User: The target is the copper chaperone CopZ from Bacteroidota: MTTVEIFKTNVCEPRTGQRLIKKLLRHYPEARINFDLEDCDRVLRVEGRLLSSEQIAATLQNEGFECEVLN

The starting binder is this nanobody, numbered sequentially along its chain: QVQLVESGGGSVQAGGSLRLSCAASGKTYSLYAMGWFRQAPGKEREGVAALRVYGGVTYYADSVKGRFTVSLDNAKNTVYLQMNSLKPEDTALYYCAAKDIAYSGRLNEGDYDYWGQGTQVTVSA

Predicted structure:
Amino acid sequence: MTTVEIFKTNVCEPRTGQRLIKKLLRHYPEARINFDLEDCDRVLRVEGRLLSSEQIAATLQNEGFECEVLN
Amino acid sequence: QVQLVESGGGSVQAGGSLRLSCAASGKTYSLYAMGWFRQAPGKEREGVAALRVYGGVTYYADSVKGRFTVSLDNAKNTVYLQMNSLKPEDTALYYCAAKDIAYSGRLNEGDYDYWGQGTQVTVSA
């Protein structure tokens, strides 16, 4: 079952976003992942199967970025 | 794979109010943003109001700020446009639009993938 998870982040630079997407793809290789860096919350959107919001948030947090679920 | 159906259009005198509805069906779990656009006769279609489905962030054209309110009922997959203090220049065909990609074009029609057929709003002096 495919779901979508949305996160508020403080990622500012496209290159940083691309690097983080690559790290997330290691956990979710079939996911569709993108940032909306012009959004006021610099949204991360992850679409995929068997997503863990906690794992996704931890991936960004371990790299020094804020990441919290938007409902 | 998303269908949008607008309703609520009609005729009203200047100063009146109308509420437009847009029901979404199909693959609605993927929607990131929904919005309203309008096209008056002889003019280009323009953005009116939009919302980001998550967190309730809203955007308005300057011409409608303070008069129009966009809102979402997630349980019904329905977005609304409450239009108050209507003016003759608000006369247009109003379209609902939606997108499932998180690249914000807020009120840029080129960033929206799904479109309704439109509902007419006519405001007489």

All structures and outcomes here are computed predictions, plausible but unconfirmed by measurement.

Should R52N be considered a gain-of-binding variant?

Reply: No, it is predicted to lose binding. The binder's Arg52, in CDR2, forms salt bridges with target Asp39 and Asp41 and rests against Val43. Asparagine is shorter and uncharged, so it probably cannot serve this acidic loop, though the variant has no reliable pose to confirm that. Arg52 stays.

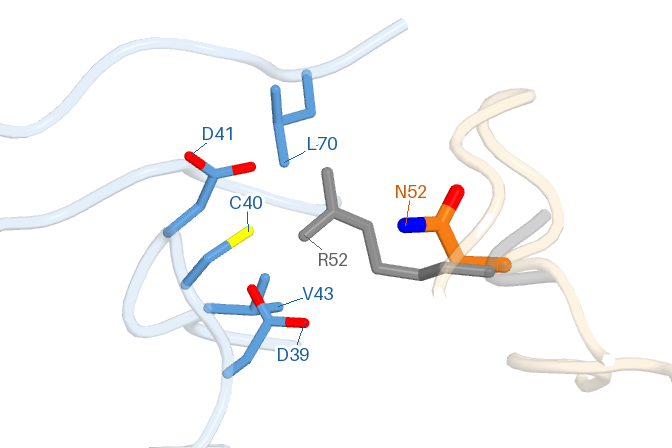
R52N laid onto the earlier pose near target Asp39, Asp41 and Val43, with the old side chain gray, the new one orange and target residues blue. In every panel, a dashed line is a polar contact in that particular model; the description keeps to bonds found in a majority of the models.

User: Say whether A102P raises binding.

Reply: It does, in the prediction. The binder's Ala102, in CDR3, touches target Arg45 and makes a backbone hydrogen bond to Asn34. Proline gives up that bond but fits against target Asn34, Asp36 and Arg45. Broader packing, and perhaps a stiffer loop, seem to outweigh the loss. A102P enters the baseline.

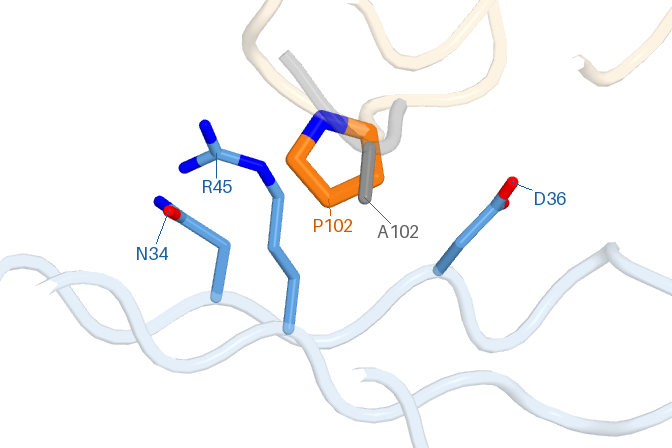
A102P beside target Asn34, Asp36 and Arg45.

User: Suppose someone swaps in A33R/K99A. Would that be an upgrade for binding?

Reply: Yes, a predicted upgrade. In the binder's CDR1, Ala33 has no lasting target contact, whereas Arg33 reaches target Asp36 to form a salt bridge. Position 99, in CDR3, engages the target neither as lysine nor as alanine. Binder Tyr32 also gains contact with target Ile6. The salt bridge is the likeliest explanation, but this round cannot separate the swaps. Both carry forward.

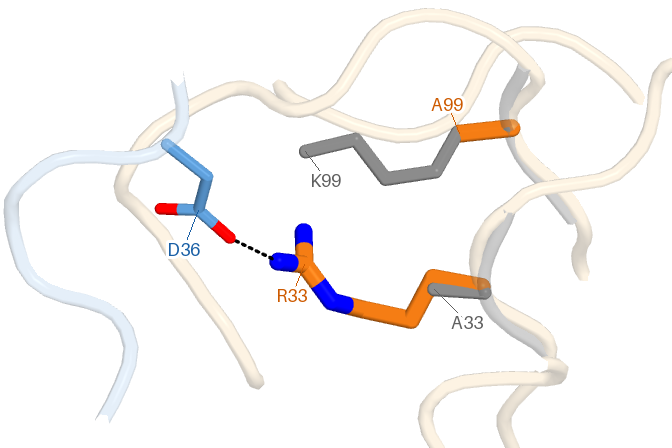
A33R/K99A with target Asp36.

User: Does Y59K reduce the binder's affinity for the target?

Reply: No, predicted affinity stays about as it is. The binder's Tyr59, in CDR2, hydrogen-bonds to target Asp39, while lysine finds no stable partner despite its complementary charge. That bond appears dispensable, and the baseline keeps tyrosine.

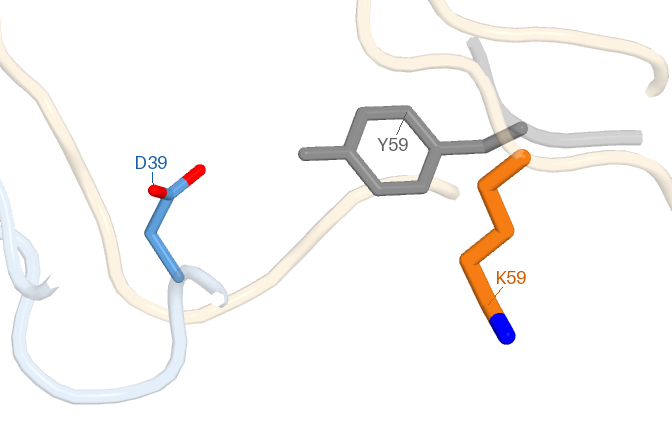
Y59K with target Asp39.

User: Can you tell me how binding shifts, if at all, with Y54W?

Reply: Modelled binding doesn't noticeably shift. The binder's Tyr54, in CDR2, lies against target Ile6, and the larger tryptophan covers Val4 as well. Either aromatic ring seems adequate for this hydrophobic stretch of strand. The swap is not kept.

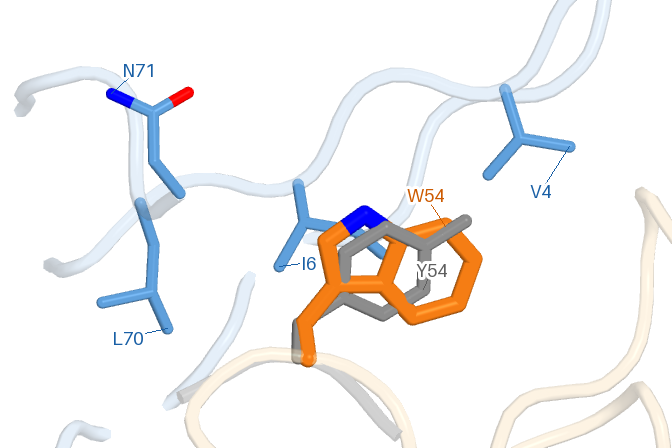
Y54W near target Val4, Ile6, Leu70 and Asn71.

User: Tell me whether R106K leaves the binder binding better or worse than the baseline.

Reply: Neither; predicted binding looks about equal. The binder's Arg106, in CDR3, hydrogen-bonds to the backbone of target Glu38. Lysine instead forms a salt bridge with target Asp36, so one polar interaction plausibly pays for the other. Arg106 remains.

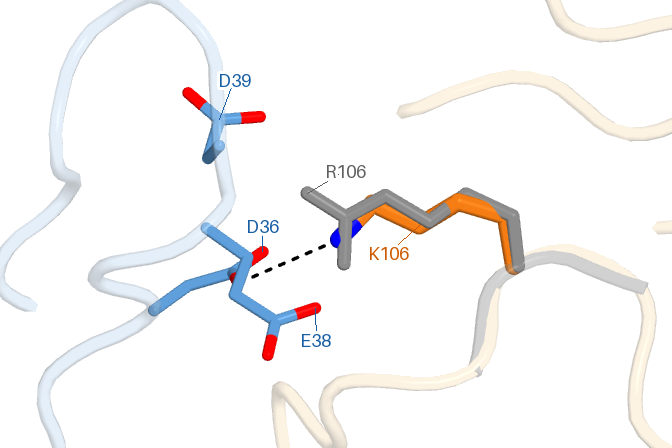
R106K near target Asp36, Glu38 and Asp39.

User: Should G55R count as a gain-of-binding variant?

Reply: Yes, it is predicted to gain binding. The binder's Gly55, in CDR2, only grazes target Asn71. Arginine is long enough to lie along target Leu70 and hydrogen-bond to its backbone. This hold near the target's C-terminus probably explains the gain, even though binder Tyr32 loses contact with target Ile6. G55R joins the baseline.

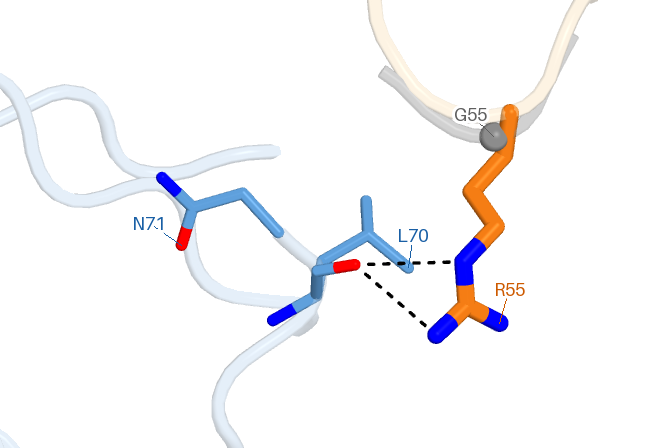
G55R beside target Leu70 and Asn71.

User: Say whether Y103T raises binding.

Reply: It doesn't; computed binding is flat. Binder position 103, in CDR3, merely brushes target Asp36 as either tyrosine or threonine, so the ring seems to contribute little. Elsewhere, binder Tyr59 regains a hydrogen bond to target Asp39 that comes and goes between models, and binder Asp100 is no longer close to the similarly charged target Glu47. Neither change brings a net benefit, and the baseline stands.

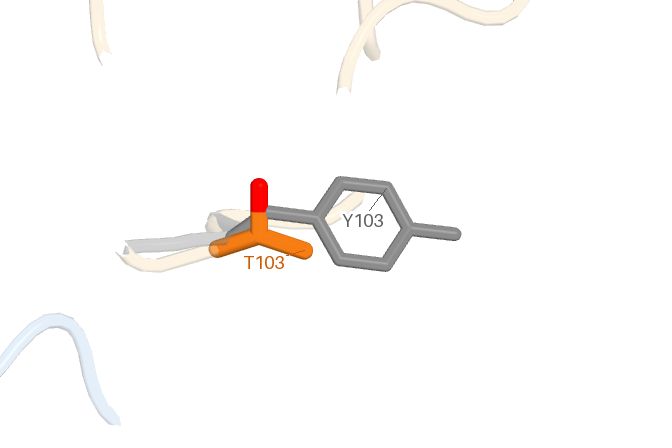
Y103T, with no target residue close enough to draw.

User: Suppose someone swaps in Y29K. Is that an upgrade?

Reply: No, a predicted downgrade. The binder's Tyr29, in CDR1, rests on target Thr2 and Val4, while lysine hardly reaches Val4. A flexible, charged chain is probably a poor substitute for a broad ring on this surface. Tyr29 stays.

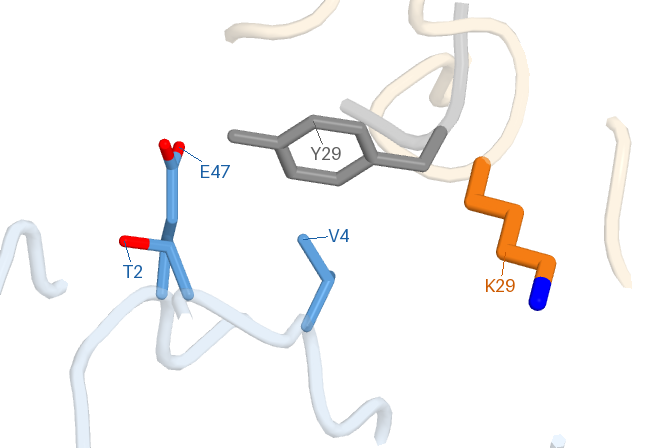
Y29K near target Thr2, Val4 and Glu47.

User: Does R33K reduce the binder's affinity?

Reply: Yes, it reduces the predicted affinity. Lysine keeps the charge of binder Arg33 but not its salt bridge to target Asp36, and binder Arg106 also stops leaning on target Glu38. Arginine's longer reach and forked tip seem to matter, which supports a role for Arg33 in the earlier paired gain. The baseline keeps it.

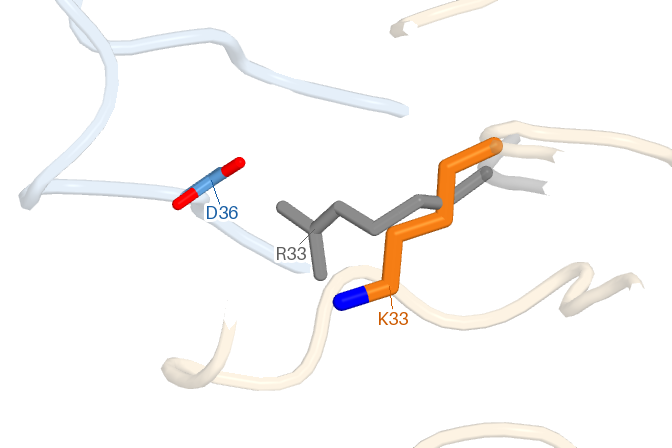
R33K with target Asp36.

User: How does binding shift, if at all, with Y29K/I101A?

Reply: It shifts sharply downward in the prediction. Binder Lys29 again gives up the packing on target Thr2 and Val4. In CDR3, binder Ile101 sits against target Arg32 and Asn34, whereas alanine only skims those residues and Arg45. The drop exceeds that of Y29K alone, suggesting that isoleucine's bulk matters. Binder Asp100 moves clear of target Glu47 without rescuing the pair, and neither swap is kept.

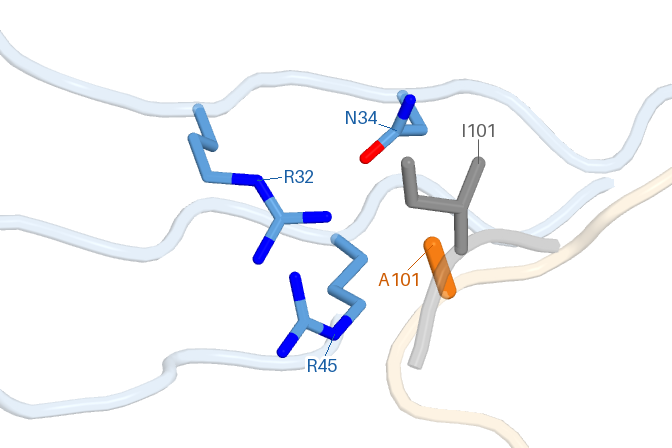
The I101A swap near target Arg32, Asn34 and Arg45.

User: Tell me whether I101D leaves binding better or worse than the baseline.

Reply: Much worse, as modelled. Aspartate might look like a partner for target Arg32, but it removes the nonpolar bulk that binder Ile101 sets against Arg32 and Asn34. No dependable pose emerges, so the new contacts are unknown. Together with the alanine result, this suggests the site favors hydrophobic packing. Ile101 remains.

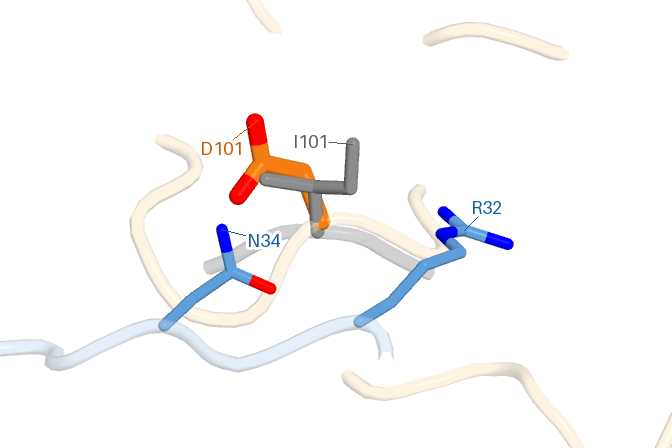
I101D laid onto the earlier pose beside target Arg32 and Asn34.

User: Should Y103L be considered a gain-of-binding variant?

Reply: No, its predicted effect is neutral. Leucine loses the faint contact between binder Tyr103 and target Asp36, while binder Tyr32 returns to target Ile6. Position 103 again looks peripheral, and the baseline is unchanged.

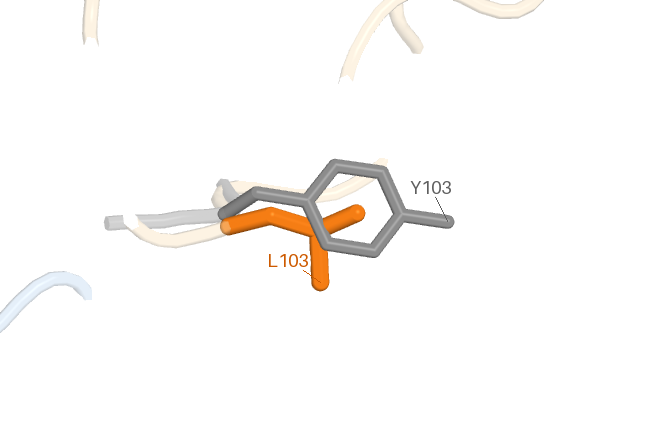
Y103L, with no target residue near enough to show.

User: Say whether Y29K/Y103T raises binding.

Reply: It doesn't; it lowers predicted binding. Binder Lys29 retains only a glancing contact with target Val4 and none with Thr2, while Thr103 stays marginal at target Asp36. Target Glu47 loses both a salt bridge with binder Lys27 and its unfavorable closeness to binder Asp100. Since Y103T alone is neutral and Y29K alone hurts, losing Tyr29 is the likely cause. Both swaps are dropped.

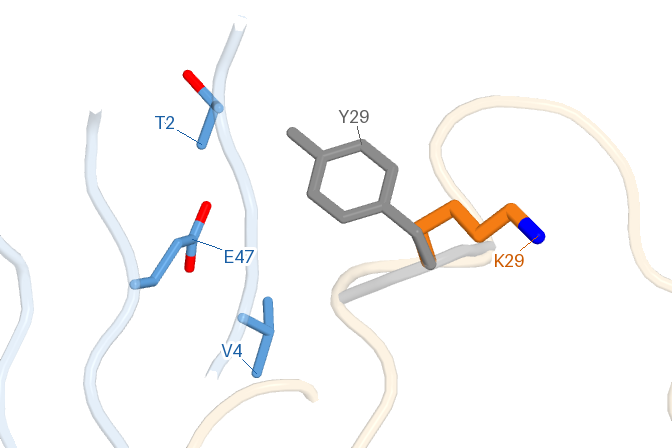
The Y29K swap beside target Thr2, Val4 and Glu47.

User: Would swapping in P102M be an upgrade for binding?

Reply: No, a large predicted downgrade. Like binder Pro102, methionine contacts target Asn34, Asp36 and Arg45, and it adds Phe35. Binder Asp100 also ends up clear of target Glu47, so the contacts don't explain the loss. Proline's compact shape or its restraint on the loop may be what counts. Pro102 stays.

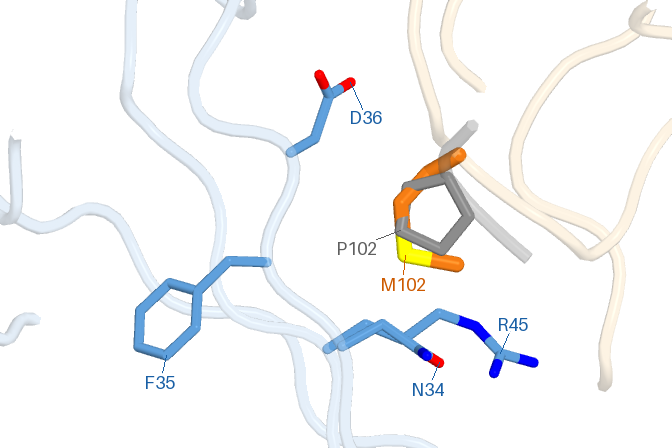
P102M among target Asn34, Phe35, Asp36 and Arg45.

User: Does D111G reduce the binder's affinity for the target?

Reply: No, it is expected to raise it. Binder position 111, in CDR3, has no persistent target contact before or after, so the effect looks indirect. Binder Ser104 gains a hydrogen bond to target Glu38, binder Tyr59 bonds to target Asp39, and binder Tyr32 settles on target Ile6. Glycine may let the loop sit better, and shedding a negative charge may help against this acidic surface. D111G enters the baseline.

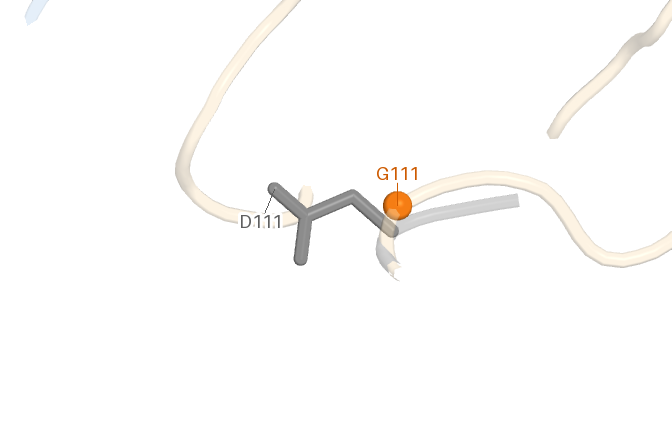
D111G, with no target residue within drawing range.

User: On this baseline, how does binding shift with Y29K/I101A?

Reply: Predicted binding shifts downward. Binder Tyr29 rests on target Val4, but lysine holds nothing steadily. At binder position 101, alanine contacts target Arg45 in place of isoleucine's Arg32. Binder Asp100 escapes target Glu47 but loses a salt bridge to target Arg32, and binder Ser104 loses its bond to target Glu38. Lost packing again seems a likely cause, and the pair is not kept.

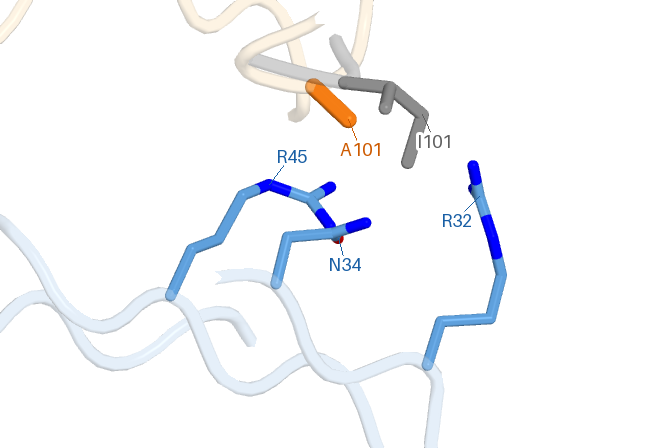
The I101A swap with target Arg32, Asn34 and Arg45.

User: Tell me whether Y103T now leaves binding better or worse than the baseline.

Reply: Neither; computed binding looks about equal. Neither side chain at binder position 103 holds the target. Hydrogen bonds disappear from binder Tyr59 to target Asp39, and from binder Ser104 and the Gly105 backbone to target Glu38. Their loss costs little, which cautions against crediting such bonds alone for the D111G gain. Tyr103 stays.

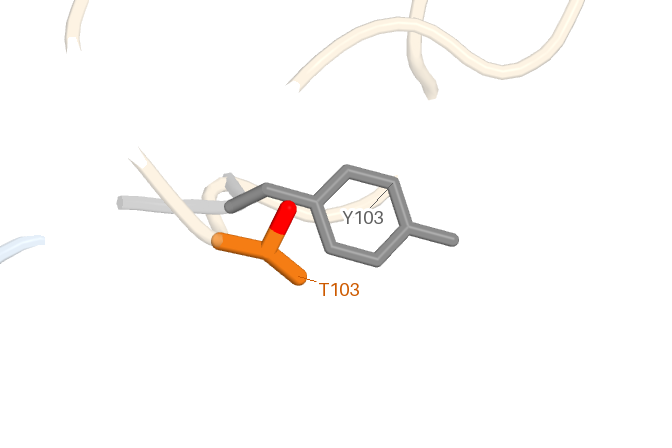
Y103T, with no target residue close enough to appear.

User: Which design is best overall?

Reply: It carries A33R/G55R/K99A/A102P/D111G and is predicted to bind far better than the start, with a confidently modelled interface.

Its sequence is: QVQLVESGGGSVQAGGSLRLSCAASGKTYSLYRMGWFRQAPGKEREGVAALRVYRGVTYYADSVKGRFTVSLDNAKNTVYLQMNSLKPEDTALYYCAAADIPYSGRLNEGGYDYWGQGTQVTVSA

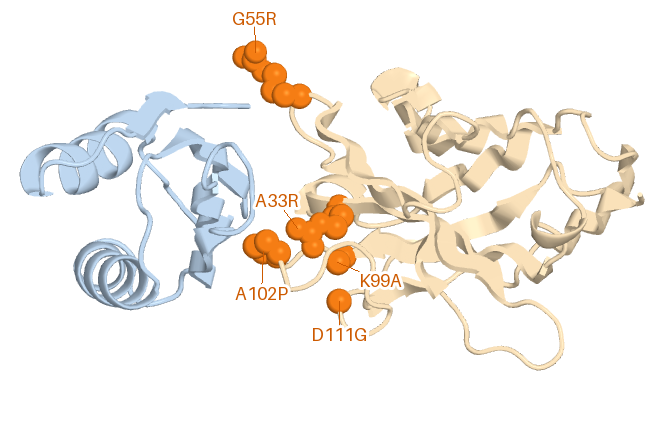
The whole final complex, with the target pale blue, the binder pale orange and side chains that differ from the start as orange spheres.

User: What does this target want from a binder?

Reply: The predictions favor arginines that reach specific partners: binder Arg33 to target Asp36, binder Arg52 to target Asp39 and Asp41, and binder Arg55 to the backbone of target Leu70. Positive charge alone seems insufficient, since lysine loses ground at binder position 33 and adds nothing at 59.

Along the target's strands, they favor close packing: an aromatic ring at binder position 29 on target Val4, a bulky hydrophobic residue at 101 against target Arg32, and proline at 102 against target Asn34 and Asp36. Binder Tyr32 also spans target Ile6, Asp36, Val43 and Arg45, though no swap tests it. Away from direct contact, glycine is favored over aspartate at binder position 111, while positions 54, 59, 103 and 106 tolerate the alternatives tried.

In the binder, the predictions argue against lysine at 29 or 33, asparagine at 52, a small or acidic residue at 101, and methionine at 102.